# Side-chain preferences at the surface of a carrier domain

The surface covered by the binder is mostly helical, with a strip of hydrophobic side chains bordered by basic residues on one side and acidic residues on another. It belongs to a carrier domain-containing protein from Paenibacillaceae, and the binder is a helical miniprotein of 91 residues.

Target sequence: MIQLTKEQEIMGFLRKTIANLTENPALEQELEDDQLIQQAGMDSVRIIKLIVEIELNYEIAFDDDELLTENFATLKVIGEQINQKLGVSL

Starting binder sequence: SLEEFYEELEEAKEYYEEILVEWLEEAKEEIYNELKNAGKEEAFEELEEEFEEVLEEFLEEGSNDKISAFRYLREFLKRAQAIKEKYIAQQ

Here is the predicted structure of the unmutated complex.
């Protein structure tokens, strides 16, 4: 049985989902934590798709005022947003 | 001025109405293709009904900002995901 930290699980989920949304499997490993995902192919619609995937997978909900794309600019920022909703710190 | 403020709100409403339609059409086309590739064409009518319902709800609200438009895109995507799970995950 592989046991991952919550942080590692979240980052792995994000990387896989972004690679799928952009149809670019290489991004799963090549996207850097502090890289702007919009420059890697995540336009506004894809970012909303990612938000929905996060909300469904973790059973959380972002507030309407949190739906600004700058709040989801990098893997690092997105991970922090998820942890805030789950009540854990990164 | 107050008049300029209301003019800006009306222009924003028209802009986000148009852009949301564009977003919803793109999202619908992607889900349509997934259902087609899975051989689940019986789901197309349900997908179209959800698209029309979400758009009608947005238009009835009369929204004039980006966050509202994102909220309706998010709502459609959740409904579309439920359709995908209904028809694709059954295998």
């Amino acid at each position: 049985m592989i046991q991952l930290t919550k942080e590692q699980e979240i980052m792995g989920f994000l990387r896989k989902t972004i690679a799928n949304l952009t149809e670019n499997p290489a991004l799963e490993q090549e996207l850097e934590d502090d890289q702007l995902i919009q420059q890697a192919g995540m336009d506004s619609v894809r970012i909303i798709k990612l938000i929905v995937e996060i909300e469904l997978n973790y059973e959380i909900a972002f507030d309407d005022d949190e739906l600004l794309t700058e709040n989801f600019a990098t893997l690092k920022v997105i991970g922090e947003q998820i942890n805030q909703k789950l009540g854990v710190s990164l | 001025s107050l008049e300029e403020f209301y003019e800006e709100l009306e222009e924003a409403k028209e802009y986000y109405e148009e852009i949301l339609v564009e977003w919803l059409e793109e999202a619908k086309e992607e889900i349509y293709n997934e259902l087609k590739n899975a051989g689940k064409e019986e789901a197309f009518e349900e997908l179209e009904e959800e698209f029309e319902e979400v758009l009608e709800e947005f238009l009835e609200e009369g929204s004039n900002d980006k966050i509202s438009a994102f909220r309706y895109l998010r709502e459609f995507l959740k409904r579309a995901q439920a359709i995908k799970e209904k028809y694709i995950a059954q295998q």

All structures and outcomes come from computational prediction rather than measurement, and real binding may differ.

Initially, the binder's third helix lies along the target's Val45, Ile48 and Val52 and reaches the acidic Glu55 and Asp64. Its first helix contributes Trp23, against the target's Val45, and Glu30, paired with the target's Lys49. Each variant is compared with the parent, meaning the best design so far.

## The third helix and its target partners

The first variant has methionine in place of Phe70 and arginine in place of Leu77, and is predicted to bind far worse. In the parent, these third-helix residues flank the target's Ile48, with Phe70 also touching Ser44 and Leu77 touching Lys49 and Val52. The variant has no reliable docked arrangement. A positive charge beside the target's Lys49 is a plausible cause, but the two mutations cannot be separated.

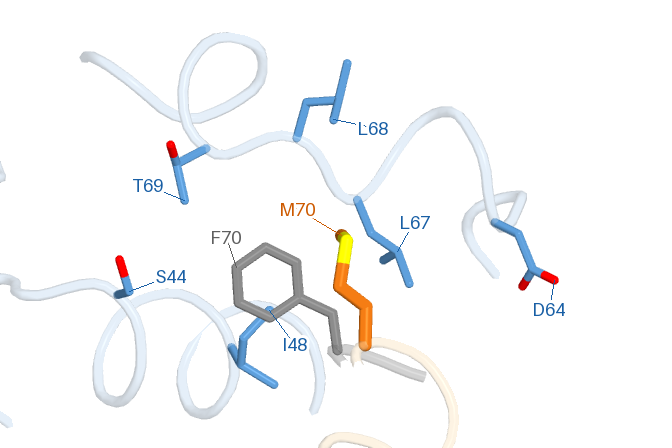
Methionine in place of Phe70, overlaid on the parent's pose near Ser44 and Ile48, with the old side chain gray, the new one orange and target residues blue. In every panel, a dashed line is a polar contact in that particular model; only those that persist from model to model count as bonds in the text.

With alanine in place of Lys78, predicted affinity falls sharply. The lysine lies against the target's Glu55 and forms a salt bridge with it. A methyl group can do neither, and the binder can no longer be placed with confidence, suggesting a need for length or positive charge here.

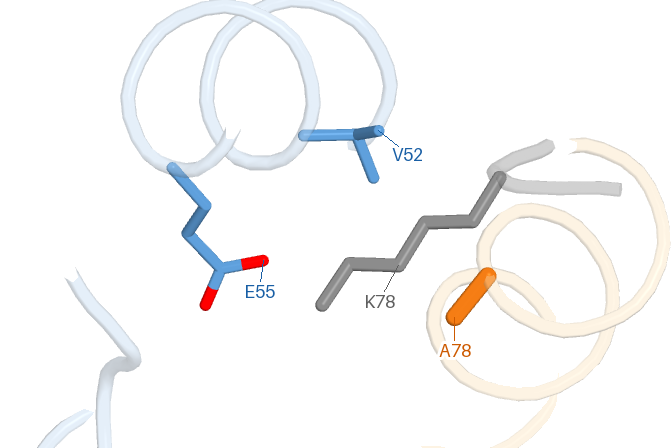
Alanine in place of Lys78, with the target's Val52 and Glu55.

Glycine in place of Arg74 is predicted to be severely damaging. The arginine rests on the target's Val52 and Leu67, forms salt bridges with Glu55 and Asp64, and hydrogen-bonds to the backbone of Phe62. Glycine has no side chain for these roles and tends to destabilize helices, either of which could explain why no dependable complex emerges.

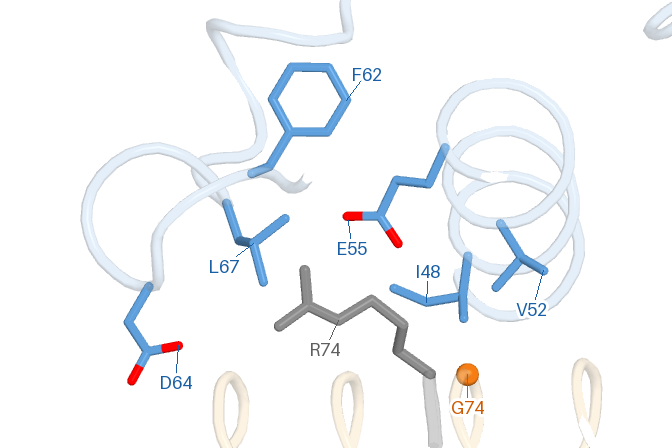
Glycine in place of Arg74, with the target's Glu55, Phe62 and Asp64.

Valine in place of Ile67, together with tyrosine in place of Phe70, is predicted to be tolerated, with affinity about unchanged. The shorter valine only grazes the target's Asp64 and Leu68, which isoleucine contacts more fully. Tyrosine keeps the packing on Ser44 and Ile48 and adds a hydrogen bond to Ser44. A loss and a gain may cancel, or both may be minor.

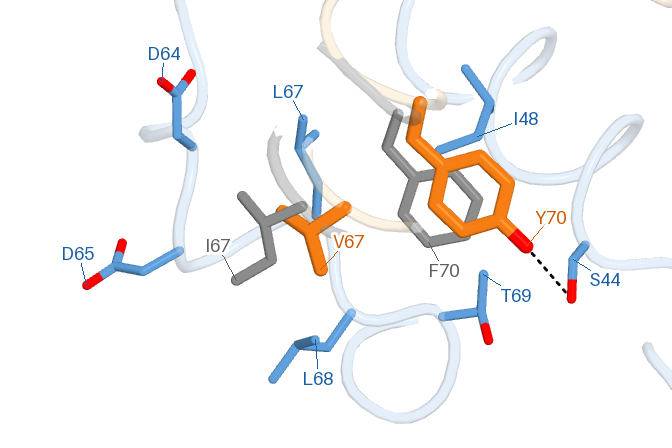
Valine in place of Ile67 and tyrosine in place of Phe70, near the target's Ser44, Ile48 and Leu68.

Phenylalanine in place of Lys66 and histidine in place of Arg71 give a much lower predicted affinity. The binder's Lys66 has no persistent target contact, whereas Arg71 lies against the target's Asp64 and forms a salt bridge with it. Histidine is shorter and mostly uncharged, so it is the likelier reason the binding mode becomes uncertain, though the phenylalanine may contribute.

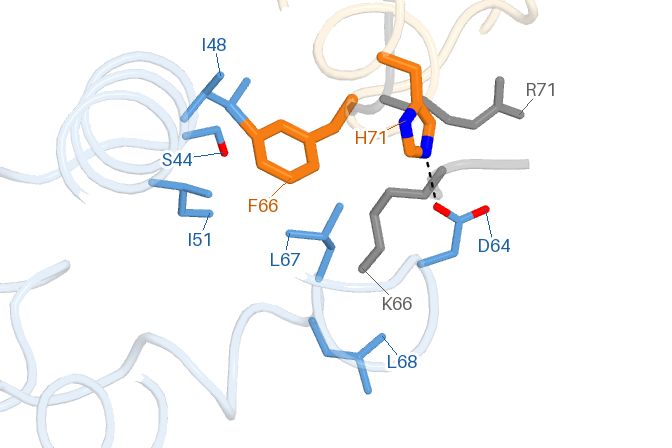
Phenylalanine in place of Lys66 and histidine in place of Arg71, near the target's Asp64, Leu67 and Leu68.

The next variant, with proline in place of Arg71 and tyrosine in place of Arg74, is predicted to bind much worse. It gives up both arginines that pair with the target's Asp64, and no convincing pose remains. Proline also interrupts helical hydrogen bonding, so lost charge and a distorted backbone are both possible causes.

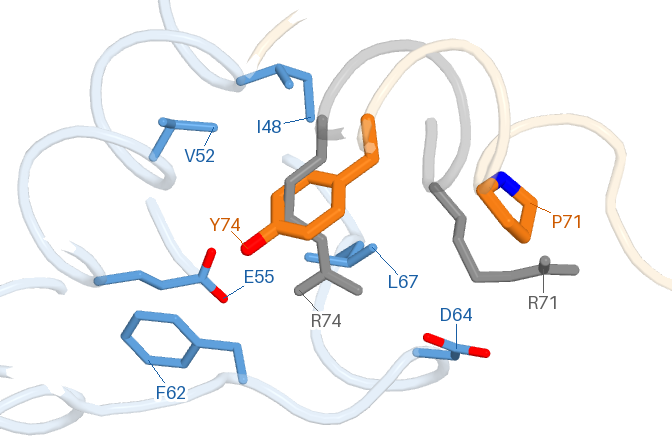
Proline in place of Arg71 and tyrosine in place of Arg74, overlaid on the parent's pose near the target's Glu55 and Asp64.

For phenylalanine alone in place of Arg74, the predicted effect is strongly negative. The ring offers hydrophobic surface but cannot pair with the target's Glu55 and Asp64 or donate a hydrogen bond to the Phe62 backbone. Docking is again unreliable, which suggests that bulk cannot substitute for a flexible, positively charged side chain.

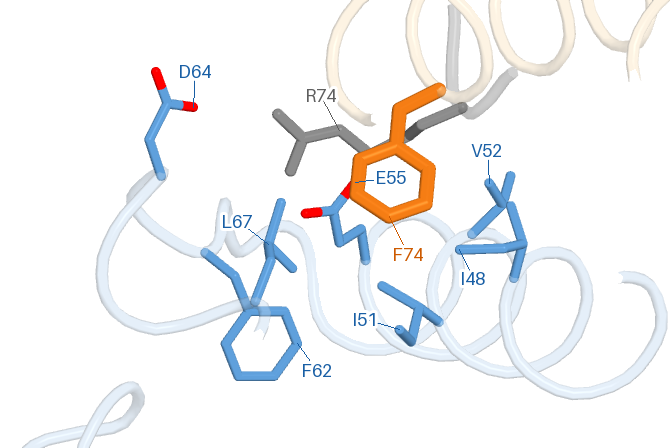
Phenylalanine in place of Arg74, with the target's Glu55, Phe62, Asp64 and Leu67.

Predicted affinity falls steeply with alanine in place of Leu73 and glutamine in place of Leu77. A helical turn apart, the leucines together cover the target's Val45, Ile48, Lys49 and Val52. Shrinking one and making the other polar probably leaves this strip poorly buried, and the variant finds no well-defined position. Each mutation's share is unknown.

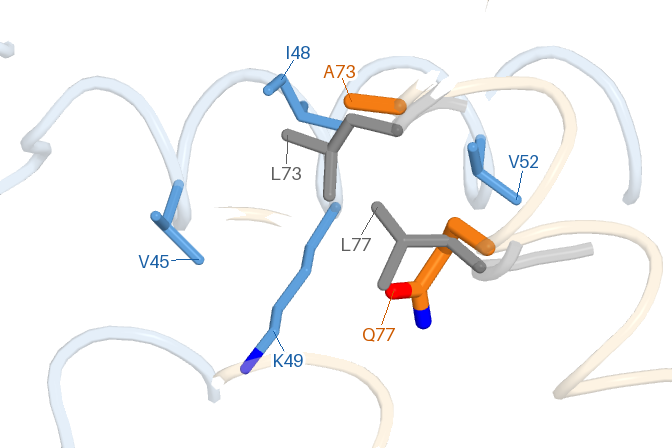
Alanine in place of Leu73 and glutamine in place of Leu77, facing the target's Val45, Ile48 and Val52.

Leucine in place of Arg71, combined with phenylalanine in place of Arg74, is predicted to be highly damaging. Hydrophobic groups replace the charged partners of the target's Glu55 and Asp64, and the complex cannot be modelled confidently. Since the phenylalanine does this by itself, the variant says little about leucine at position 71.

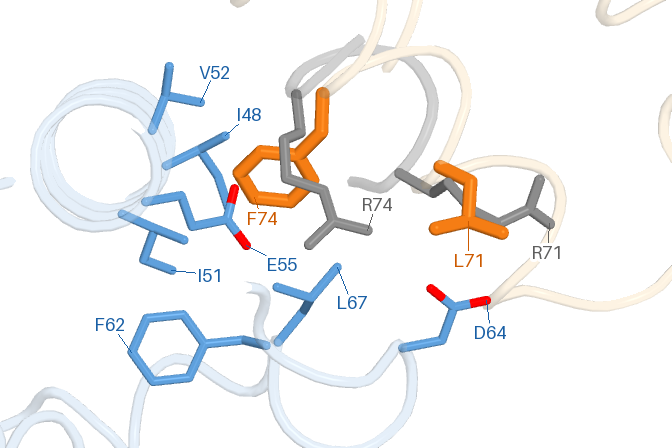
Leucine in place of Arg71 and phenylalanine in place of Arg74, overlaid on the parent's pose near the target's Glu55 and Asp64.

## The first helix and the two charged borders

Glycine in place of Glu26 leaves predicted affinity essentially unchanged. This first-helix glutamate only brushes the target's Val45, and glycine makes no lasting contact. The position appears peripheral in the starting design, which remains the parent.

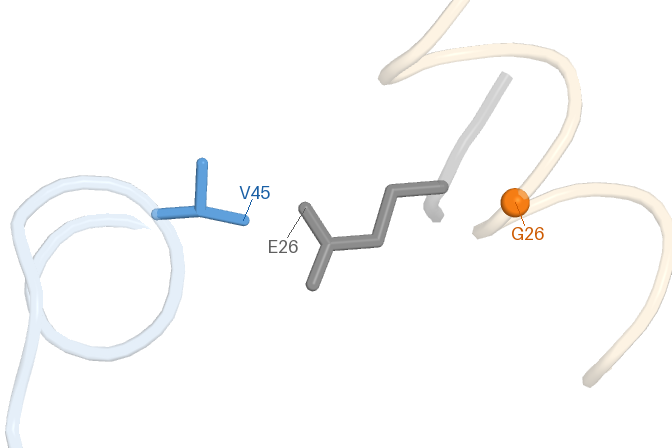
Glycine in place of Glu26, beside the target's Val45.

A variant with arginine in place of Glu30 and valine in place of Leu73 has far lower predicted affinity. Arginine puts a like charge where glutamate pairs with the target's Lys49. Valine has less reach than leucine toward Val45 and Ile48, and suits a helix less well. Either change could account for the absence of a credible pose.

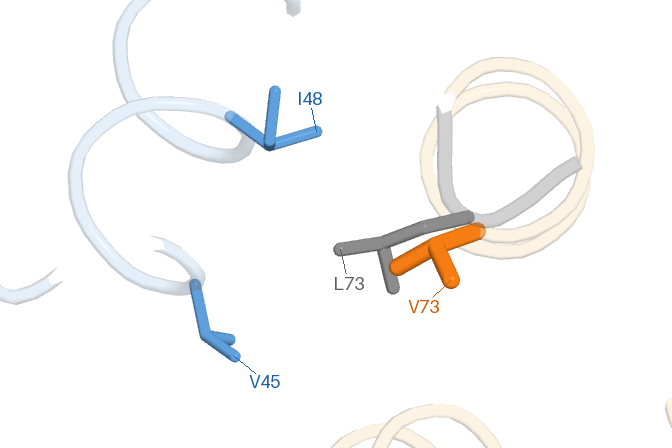
Valine in place of Leu73, overlaid on the parent's pose beside the target's Val45 and Ile48.

With aspartate in place of Glu61 and lysine in place of Arg74, predicted affinity rises, and this variant becomes the parent. Position 61, on the binder's second helix, has no regular target contact before or after. Lysine keeps the salt bridge to the target's Glu55 and the hydrogen bond to the Phe62 backbone, gives up the Asp64 bridge, and packs against Ile48, Val52 and Glu55. Its slimmer tip may fit this site better while preserving the charge, although the gain belongs to the pair of mutations.

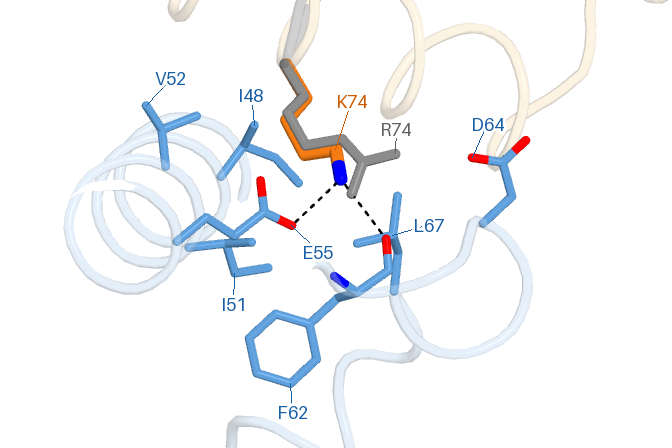
Lysine in place of Arg74, with the target's Ile48, Val52, Glu55 and Phe62.

Methionine in place of Glu30 is predicted to be strongly advantageous, and it is carried forward. The salt bridge with the target's Lys49 gives way to packing against both Arg46 and Lys49. These basic residues have long hydrocarbon stems, and covering them may be worth more than an exposed ion pair.

The contacts also shift elsewhere. The binder's Trp23 gains the target's Ser44, and Glu26 settles against Val45, though close to the like-charged Asp43. Lys74 and Leu77 lose their packing on the target's Val52, and Lys74 its packing on Glu55. Part of the benefit may therefore come from a repositioning of the binder.

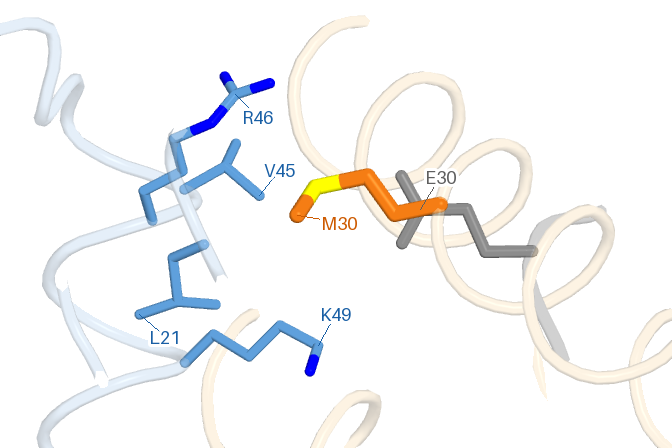
Methionine in place of Glu30, with the target's Arg46 and Lys49.

## The margins and the hydrophobic patches

Leucine in place of Ala27 and serine in place of Glu85 make the binder's predicted affinity far lower. Ala27, on the first helix, only skims the target's Val45, as Glu85 on the third does Leu56. Such light contacts do not explain why the docking becomes uncertain. Leucine may crowd a tight space, but this is conjecture.

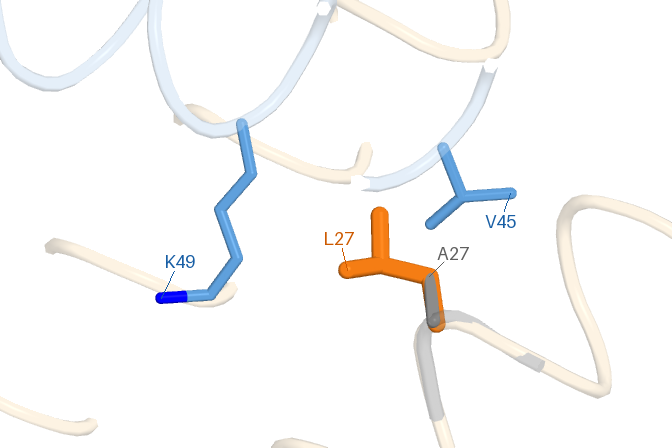
Leucine in place of Ala27, overlaid on the parent's pose near the target's Val45 and Lys49.

The predicted effect of tryptophan in place of Met30 and histidine in place of Phe70 is large and negative. Tryptophan still lies against the target's Arg46 and Lys49. Histidine keeps Ile48 and Leu67 but loses the contacts with Ser44 and Thr69 that phenylalanine has in this parent, and the binder's Ile67 parts from the target's Leu68. A polar ring may suit this hydrophobic patch poorly, although the bulky tryptophan could also be responsible.

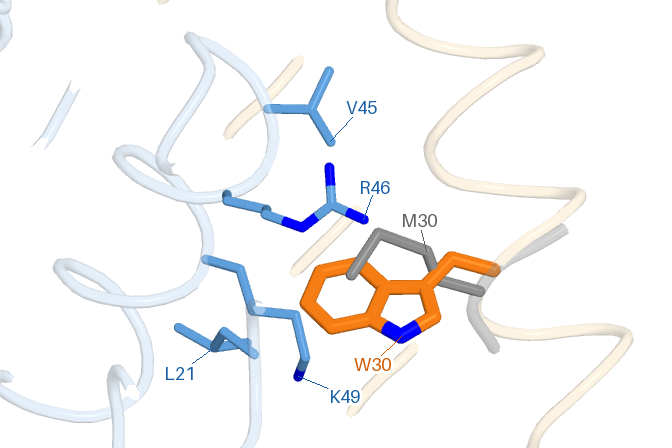
Tryptophan in place of Met30, with the target's Arg46 and Lys49.

Histidine in place of Glu26, with glutamate back in place of Met30, is predicted to bind far worse. In the parent, Glu26 packs on the target's Val45 and forms a salt bridge with Arg46, whereas histidine just reaches Lys49. Glu30 pairs with Lys49 again, displacing the binder's Glu34 from that role, and Trp23 loses the target's Ser44. Leu77 regains the target's Val52 and Lys78 its bridge to Glu55, evidently without compensating. The result agrees with a preference for methionine at position 30, though histidine may add to the loss.

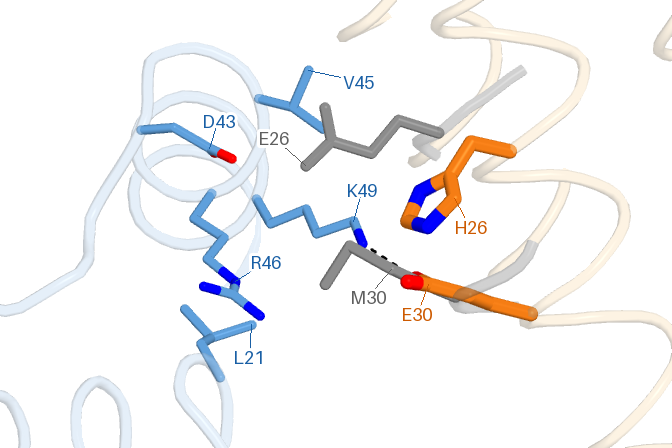
Histidine in place of Glu26 and glutamate in place of Met30, near the target's Val45, Arg46 and Lys49.

With leucine in place of Ala12 and leucine in place of Phe70, predicted affinity is higher, and both mutations pass into the parent. Position 12, on the first helix, stays clear of the target. Leu70 keeps the target's Ile48 and Leu67 and exchanges Ser44 and Thr69 for Leu68, while the binder's Ile67 gains Asp65. Since leucine and histidine both lose Ser44 and Thr69, those contacts seem dispensable and hydrophobic fit more important. An indirect contribution from Leu12 cannot be excluded.

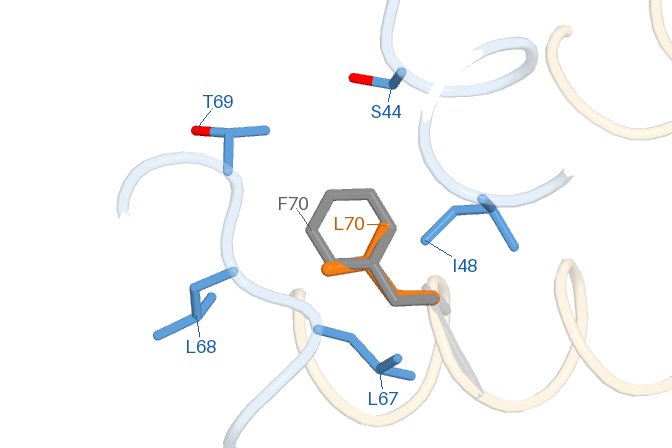
Leucine in place of Phe70, with the target's Ile48, Leu67 and Leu68.

Glutamate in place of Lys66 and arginine in place of Lys78 are together predicted to be tolerated, without a gain, so the parent stands. Position 66 goes from no steady contact to a glancing one with the target's Leu68. Lys78 now rests on the target's Val52, which arginine touches more lightly. Arginine retains the length and charge that alanine lacked, perhaps explaining the different outcomes.

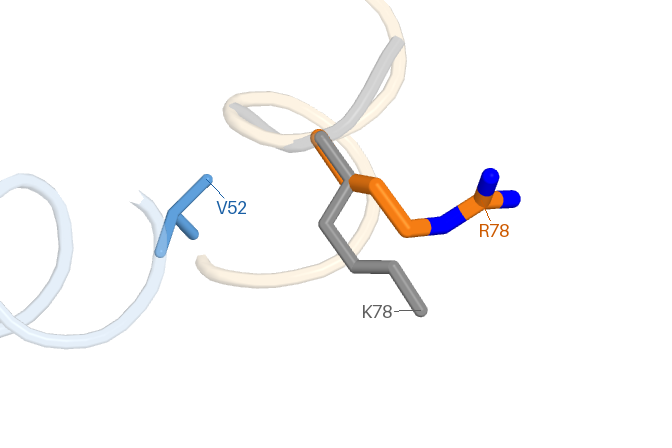
Arginine in place of Lys78, beside the target's Val52.

Predicted affinity also holds level with asparagine in place of Ser63 and arginine in place of Lys78, and neither is kept. Position 63 lies in a binder loop and does not engage the target with either residue. Arginine packs on the target's Val52 as lysine does, and the binder's Ile67 loses the target's Leu68 at no apparent net cost.

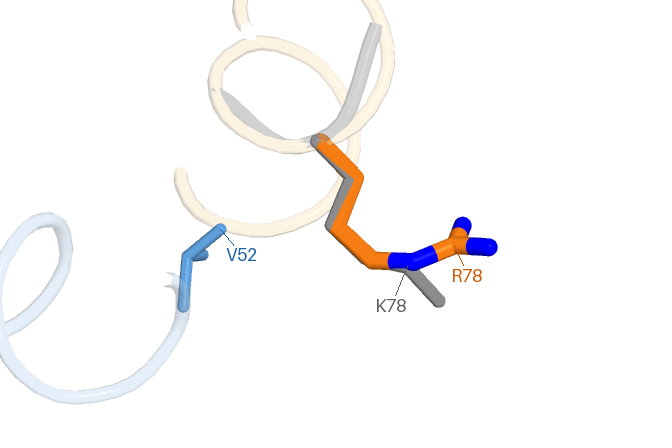
Arginine in place of Lys78 in the Asn63 variant, with the target's Val52.

## The interface as a whole

The best design carries Leu12, Met30, Asp61, Leu70 and Lys74. It is predicted to bind far better than the starting design, and its interface is modelled with confidence.

Final binder sequence: SLEEFYEELEELKEYYEEILVEWLEEAKEMIYNELKNAGKEEAFEELEEEFEEVLEEFLEDGSNDKISALRYLKEFLKRAQAIKEKYIAQQ

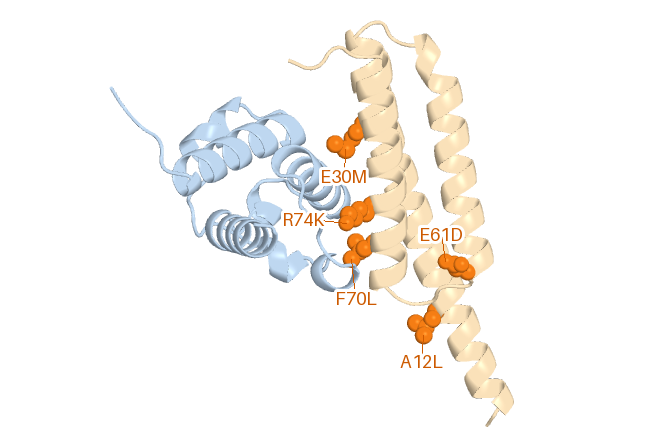
The final complex, with the target pale blue, the binder pale orange and the side chains that differ from the start as orange spheres.

The predictions favor a hydrophobic center, with the binder's Leu70, Leu73 and Leu77 around the target's Ile48, and Trp23 and Leu73 on Val45. Variants with smaller or more polar residues at 73 or 77 fare badly, although each carries more than one mutation.

At the acidic border, the predictions favor long, positively charged side chains: Lys74 for the target's Glu55 and the Phe62 backbone, Arg71 for Asp64, and lysine or arginine at 78, near Val52. Glycine or phenylalanine at 74 and alanine at 78 are each predicted to be damaging on their own.

At the basic border, the clearest predicted gain comes from methionine at 30, lying along the target's Arg46 and Lys49 while the binder's Glu26 and Glu34 supply the salt bridges. Arginine or tryptophan at 30, leucine at 27 and histidine at 70 are best treated with caution, though their evidence comes only from paired mutations. Overall, the predictions favor flexible hydrophobic side chains over the middle of this surface, with complementary charges around it.